# A nanobody against the HPr phosphocarrier protein

The starting design is a nanobody (VHH) against the PTS HPr component phosphorylation site protein from Eubacteriales.

Starting design: QVQLVESGGGLVQAGGSLRLSCAASGRFFEDFIMGWFRQAPGKERESVAAITEWLDFTHYADSVKGRFTISRDNSKNTVYLQMNSLKPEDTAVYYCAAGELDLHFRAEGWPYWGQGTQVTVSS

Target: MTSVKVKLMEINDVKDFVAAASLCAYDVDLVSGRYTVDAKSLMGIFSIVPSDSLECNIYSDNCDDFLDNIKKFIVE

Backbone model:
């Protein structure tokens, strides 16, 4: 499992993020406090955005494609 | 409705290359995702590669990374799969698929499919 923090503030950010997650064969979750949602579920994500910091849990040790796709959303 | 037509399959020796094309026609969505899947005899259909139509996001199965490249030509509504360094285990029927968001990179859940094109890699 790989974990990063992401910022999703606008509707188009969410759409682009879900597209990246939907391409993956592995599961991806977003965590906001106590709530965990499927990153491939657009409706689920709308329940926890906008947010300037979400934990993104990626259930693969080989996720370079996904990380490259979402690099603009990763918070430093 | 979306119609997908694959082409470019054939017989090739191991180490060779092939380029598959998938021409899409019909109703298009702005948030369209295109992908390639394959099914070998006696196996379940598996994901190979996917690309977004409005972004440059790509994703590859681990077994094909570095050998296969997915690309698109929006002016022709066509997605390509460039297959290099082909191996006998790449032998399968290759399917083009399309859908919107809320997909998984698994065959289940993709609503639009082509008829498939055979790729055979001889040793």
């Amino acid at each position: 499992m790989t974990s990063v923090k992401v910022k999703l503030m606008e509707i188009n950010d969410v759409k682009d993020f879900v597209a990246a997650a939907s391409l993956c064969a592995y599961d991806v979750d977003l965590v906001s406090g106590r709530y965990t949602v499927d990153a491939k579920s657009l409706m689920g994500i709308f329940s926890i955005v906008p947010s300037d910091s979400l934990e993104c849990n990626i259930y693969s040790d080989n996720c370079d494609d996904f990380l490259d796709n979402i690099k603009k959303f990763i918070v430093e | 409705q979306v119609q997908l037509v694959e082409s470019g399959g054939g017989l090739v020796q191991a180490g060779g290359s092939l380029r598959l094309s998938c021409a899409a026609s019909g109703r298009f969505f702005e948030d369209f995702i295109m992908g390639w899947f394959r099914q070998a005899p006696g196996k379940e259909r598996e994901s190979v590669a996917a690309i977004t139509e409005w972004l440059d996001f790509t994703h590859y199965a681990d077994s094909v990374k570095g050998r296969f490249t997915i690309s698109r030509d929006n002016s022709k509504n066509t997605v390509y799969l460039q297959m290099n360094s082909l191996k006998p285990e790449d032998t399968a029927v290759y399917y083009c698929a399309a859908g919107e968001l809320d997909l998984h990179f698994r065959a289940e859940g993709w609503p639009y499919w082509g008829q498939g094109t055979q790729v055979t890699v001889s040793s």

Numbering runs sequentially along each chain, without an antibody scheme. The binder's CDR2 loop lies across a helical face, with W54, L55, F57 and H59 covering target residues including D16, A19, A20, L23 and N69. CDR3 reaches from target V18 and A19 toward K40 and L42, while binder D31 in CDR1 forms a salt bridge with target K15.

All structures and binding changes here are computational predictions, not laboratory observations. Each trial mutates the running best binder, initially the starting design.

## CDR3 beside the target helix

Trial 1. Suppose L101F is introduced. What happens to binding?

Result: It is predicted to weaken. Leucine rests against target K15, V18 and A19; with phenylalanine, the binder has no reliable placement. The ring may be too bulky.

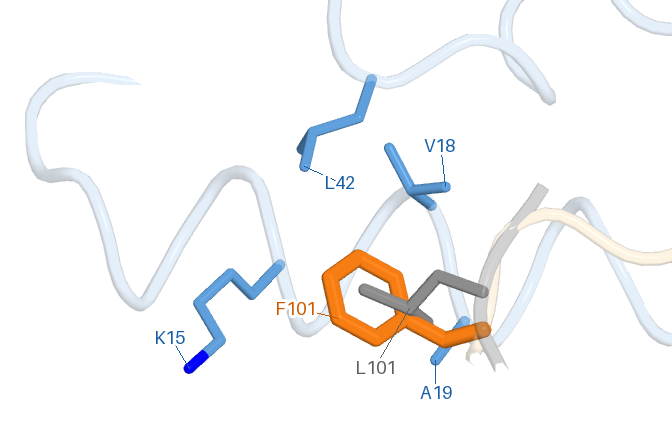
L101F near target K15, V18, A19 and L42, with the old side chain gray, the new orange and the target blue. These views use one predicted model apiece and draw its polar contacts as dashes; the description keeps to bonds found in a majority of the models.

Trial 2. Does D102N strengthen or weaken the complex?

Result: Neither, by prediction. Both residues hydrogen-bond to the backbone of target L42, suggesting the charge is dispensable. An added backbone hydrogen bond to target S22 brings no clear gain, and the starting design stays.

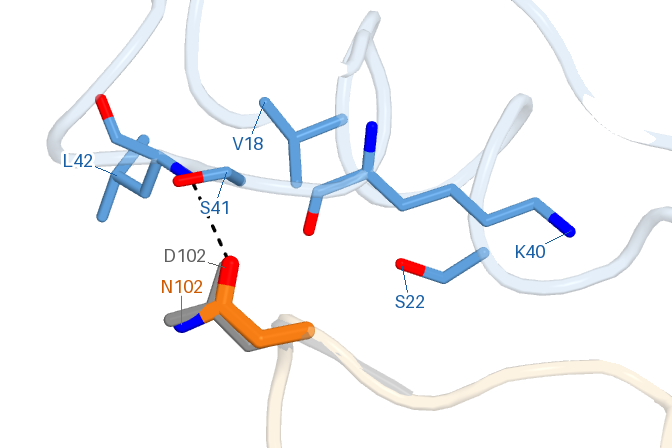
D102N near target S22, K40 and L42.

## CDR2 and its neighbouring loops

Trial 3. Does the F57Y variant bind more tightly than the running best?

Result: Yes, predicted binding is far tighter, and F57Y is carried forward. The ring still lies against target D16, A20 and N69, and now hydrogen-bonds to that asparagine's backbone. The added hydroxyl probably anchors a ring that already fits.

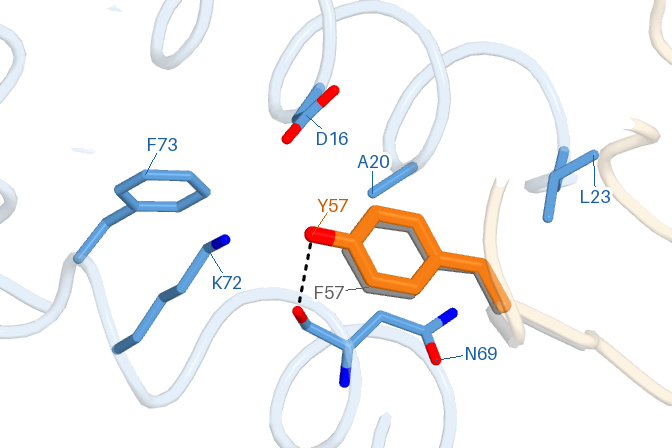
F57Y near target D16, A20 and N69.

Trial 4. Does D31E/I33F/L103I tend to improve or spoil binding?

Result: It is predicted to spoil it badly. Beforehand, binder D31 pairs with target K15, binder I33 touches target S22 and L23, and binder L103 meets the target's hydrophobic L42, M43 and F46. The variant has no dependable pose, and no single mutation can be blamed.

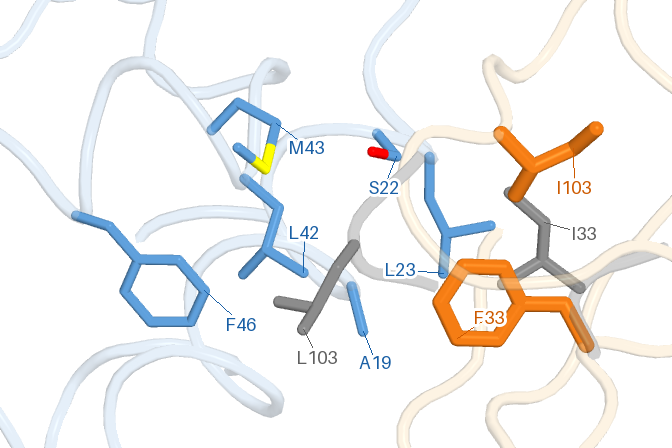
I33F/L103I near target S22, L23, L42, M43 and F46.

Trial 5. Suppose the binder carries F28I/W54I. How does binding respond?

Result: It is expected to weaken greatly. Binder F28 has no lasting target contact, whereas W54 hydrogen-bonds to target D16 and covers A19. The variant cannot be placed reliably. Losing tryptophan's ring and donor is the likelier cause, though it is not tested alone.

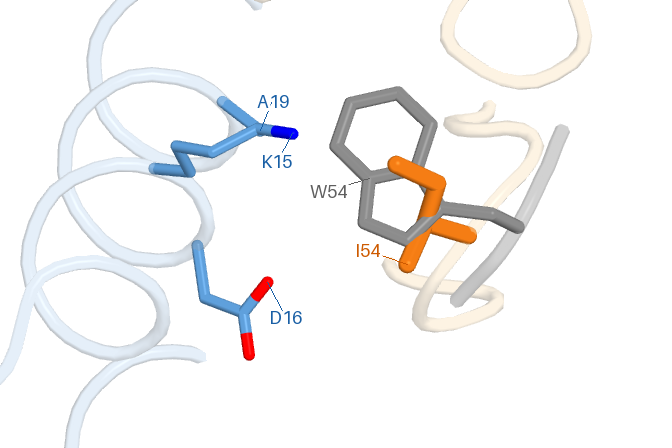
W54I, laid onto the earlier pose, near target K15, D16 and A19.

Trial 6. Does Y57E/H59Q strengthen or weaken the complex?

Result: It weakens the modelled complex greatly, leaving its arrangement uncertain. Two rings go together: the tyrosine, and a histidine that touches target L23, C24 and D65 and hydrogen-bonds to Y26. Glutamate may also be repelled by target D16.

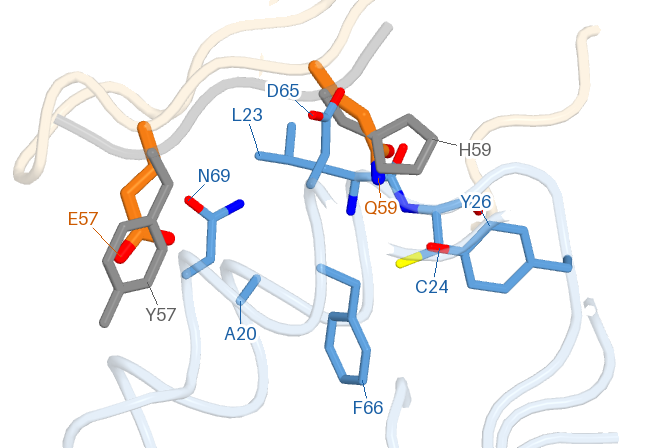
Y57E/H59Q near target L23, Y26, D65 and N69.

Trial 7. Does L55P/T58I bind more tightly than the running best?

Result: No; predicted binding is far weaker. Binder L55 leans on target D16, and binder T58 makes a backbone hydrogen bond to target N69. No trustworthy pose emerges for the variant. Proline might distort the loop, but the two effects cannot be separated.

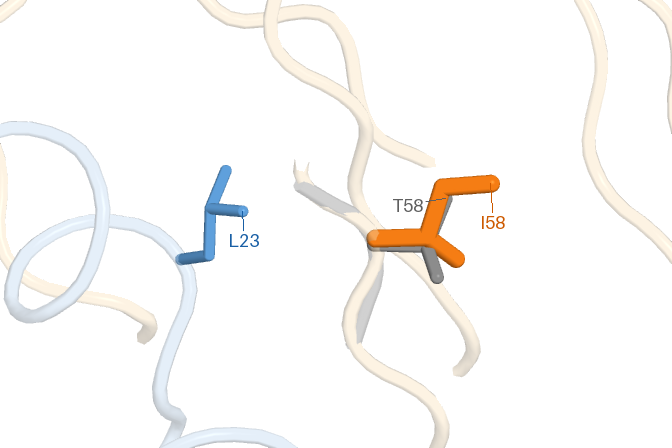
T58I, laid onto the earlier pose, near target L23.

## CDR3 and the flanks of CDR2

Trial 8. With F57Y in place, does L101F improve or spoil binding?

Result: It is predicted to spoil it severely. Leucine fits against target V18 and A19, while phenylalanine again leaves the placement unresolved, consistent with limited room.

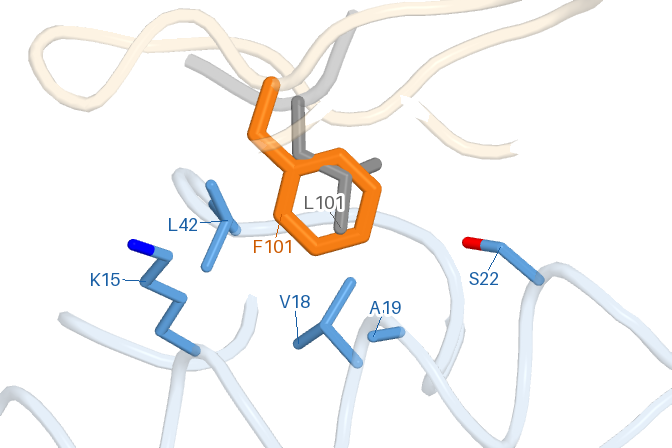
L101F near target V18, A19 and S22.

Trial 9. Suppose L101I/D102G is introduced. What happens to binding?

Result: It is predicted to improve, and both mutations are kept. Isoleucine touches target K15 as well as V18 and A19. Where aspartate only grazes target L42, glycine makes a backbone-to-backbone hydrogen bond. Binder H104 also gains contacts with target D38 and K40. The loop may settle closer, through either mutation or both.

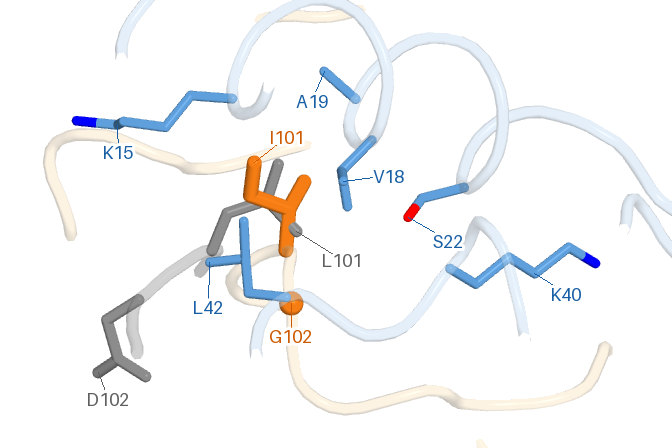
L101I/D102G near target K15, V18, A19 and L42.

Trial 10. Does L55G strengthen or weaken the complex?

Result: It greatly weakens the computed complex. Leucine's contact with target D16 disappears, binder W54 releases target D16 and A19, and binder Y57 leaves target A20. New contacts, including a salt bridge from binder R106 to target D29, do not compensate. Leucine seems to brace its neighbours.

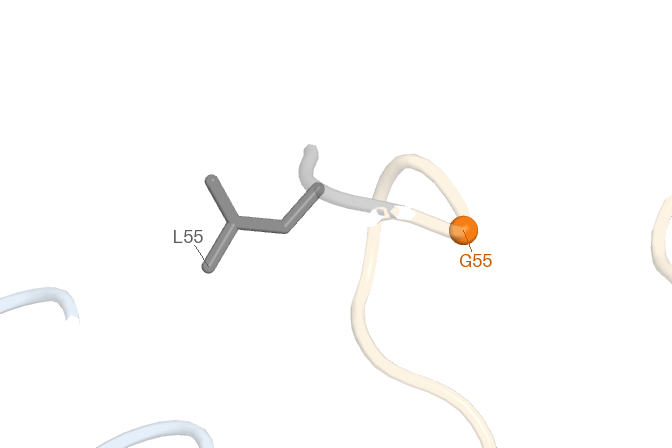
L55G, with the old binder laid onto the new pose and no target residue close enough to draw.

Trial 11. Does F29D/A50N/H104G bind more tightly than the running best?

Result: Yes, predicted binding is tighter, making this the running best. Binder N50 keeps alanine's contact with target L23 and adds a hydrogen bond to its backbone. Binder G104 trades histidine's contacts with target D38 and K40 for a hydrogen bond between its own backbone and K40's. Binder position 29 makes no stable contact either way. Individual contributions remain unknown.

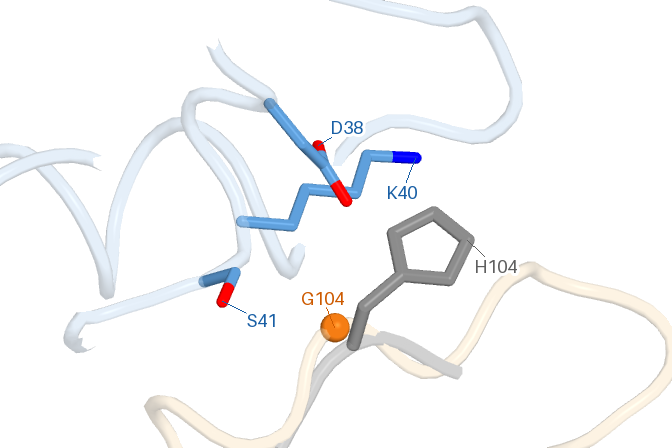
H104G near target D38, K40 and S41.

Trial 12. Does I101F/A107L tend to improve or spoil binding?

Result: It is expected to spoil it. Phenylalanine extends contact from target A19 to K15 and V18, and leucine from target A25 to L23 and C24. These added contacts do not explain the decline.

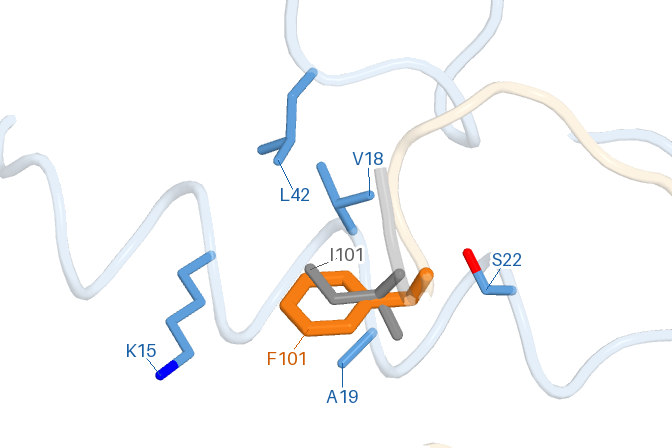
I101F near target K15, V18 and A19.

Trial 13. Suppose L55G is made in the current running best. What happens?

Result: Predicted binding again drops sharply. Glycine loses touch with target D16, as do binder W54 and Y57, and the tryptophan also leaves target A19. This supports a bracing role for leucine.

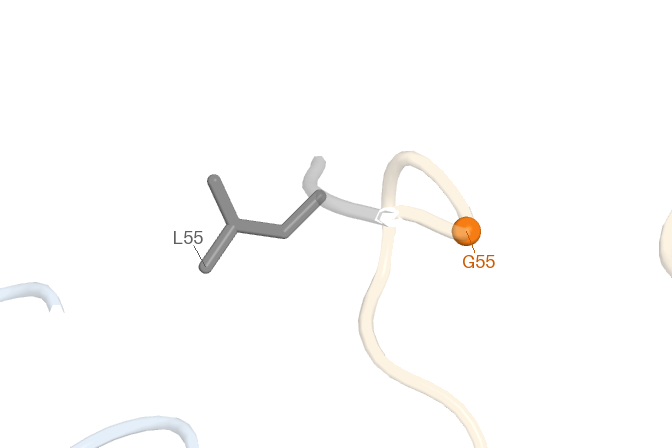
L55G, with the old binder overlaid on the new pose and no target residue near enough to show.

Trial 14. Does T58Y/R106Y strengthen or weaken the complex?

Result: It weakens the modelled complex. Binder position 58 keeps its backbone hydrogen bond to target N69. At binder 106, salt bridges with target D27 and D38 give way to a hydrogen bond with D38 and contact with K40. Either tyrosine could be responsible.

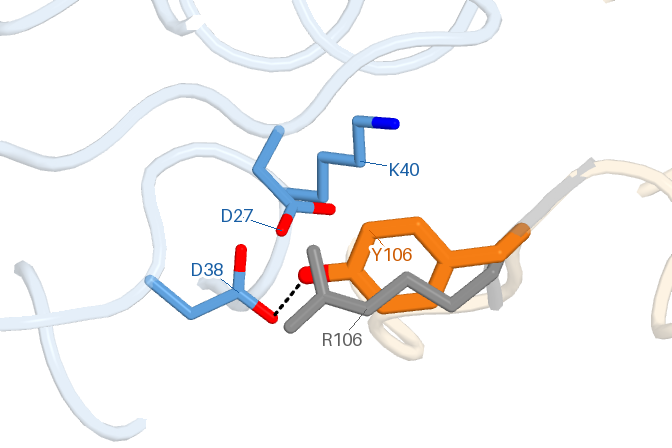
R106Y near target D27, D38 and K40.

Trial 15. Does G104L/F105T bind more tightly than the running best?

Result: No; predicted binding is weaker. Leucine touches target S22 but lacks glycine's backbone bond to target K40. Threonine meets target S41, where phenylalanine only brushes K40. The lost bond may outweigh these contacts and others gained by binder I101 and R106.

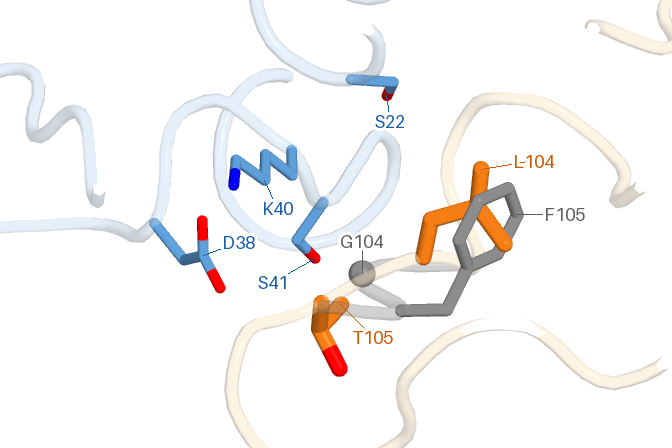
G104L/F105T near target S22, K40 and S41.

Trial 16. Does L55G/L103Y/G104R improve or spoil binding?

Result: It is predicted to spoil it badly. Binder position 103 skims target K40 either way, and arginine loses the backbone bond to that lysine. CDR2 sheds contacts with target D16, A19 and A20, echoing L55G alone, which could account for much of the loss.

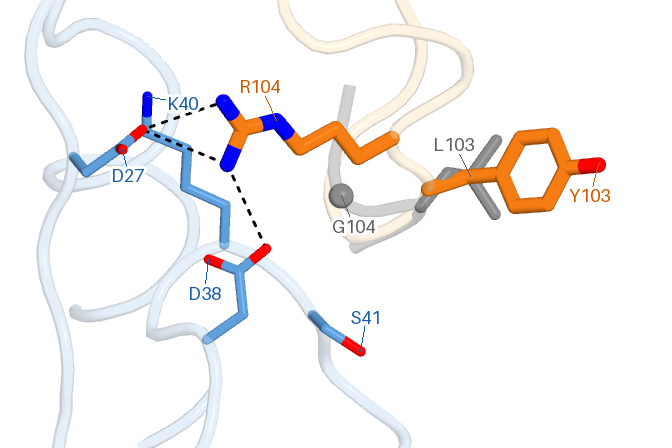
L103Y/G104R near target D27, D38 and K40.

## The helical face and the acidic patch

Trial 17. Suppose Y57L is introduced. What happens to binding?

Result: It is expected to weaken greatly. Leucine still touches target A20 and N69 but loses the D16 contact and the N69 hydrogen bond. Binder W54 also loses its bond to target D16, suggesting tyrosine helps position the loop.

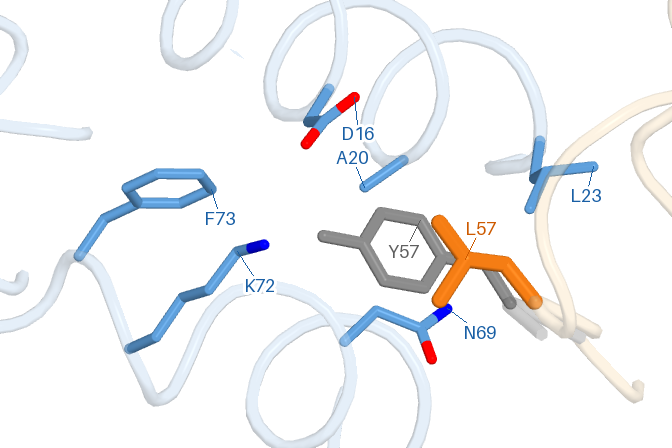
Y57L near target D16, A20 and N69.

Trial 18. Does D31E/Y57T strengthen or weaken the complex?

Result: It greatly weakens the predicted complex, and no convincing pose remains. Glutamate retains the charge that pairs with target K15, but threonine is probably too short to span target D16, A20 and N69 as tyrosine does. Neither mutation is isolated.

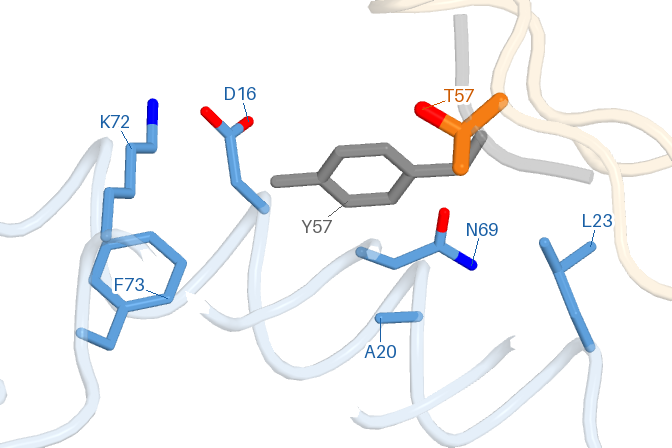
Y57T, laid onto the earlier pose, near target D16, A20 and N69.

Trial 19. Does R106A bind more tightly than the running best?

Result: No, predicted binding is essentially unchanged, and arginine stays. Alanine gives up salt bridges with target D27 and D38 but also removes a positive charge near target K40. These effects may cancel.

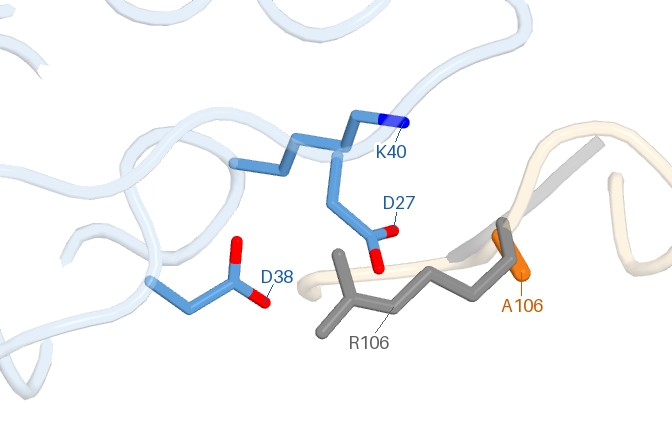
R106A near target D27, D38 and K40.

## The whole interface

The overall best comes from trial 11, carries F29D/A50N/F57Y/L101I/D102G/H104G, and is predicted to bind far better than the start.

Final design: QVQLVESGGGLVQAGGSLRLSCAASGRFDEDFIMGWFRQAPGKERESVANITEWLDYTHYADSVKGRFTISRDNSKNTVYLQMNSLKPEDTAVYYCAAGEIGLGFRAEGWPYWGQGTQVTVSS

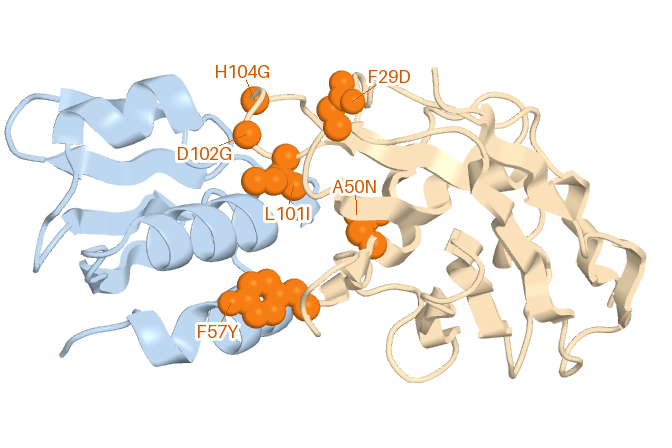
The final complex, with the target pale blue, the binder pale orange and side chains that differ from the start as orange spheres.

The predictions favor a binder anchored by CDR2 on the target's helical face. The clearest preference is tyrosine at binder 57, combining a ring with a hydrogen bond to the backbone of target N69. Leucine at 55 appears to support both it and binder W54. Keeping binder W54 and H59 and placing asparagine at 50 also look favorable, though that evidence comes from combined mutations.

In CDR3, the predictions favor an aliphatic side chain at 101 and, as parts of combined changes, glycines at 102 and 104 that bond to the backbone of target L42 and K40. The salt bridges of binder R106 appear optional. The changes to avoid are glycine at 55, a nonaromatic residue at 57, phenylalanine at 101 and, less certainly, bulky side chains at 104.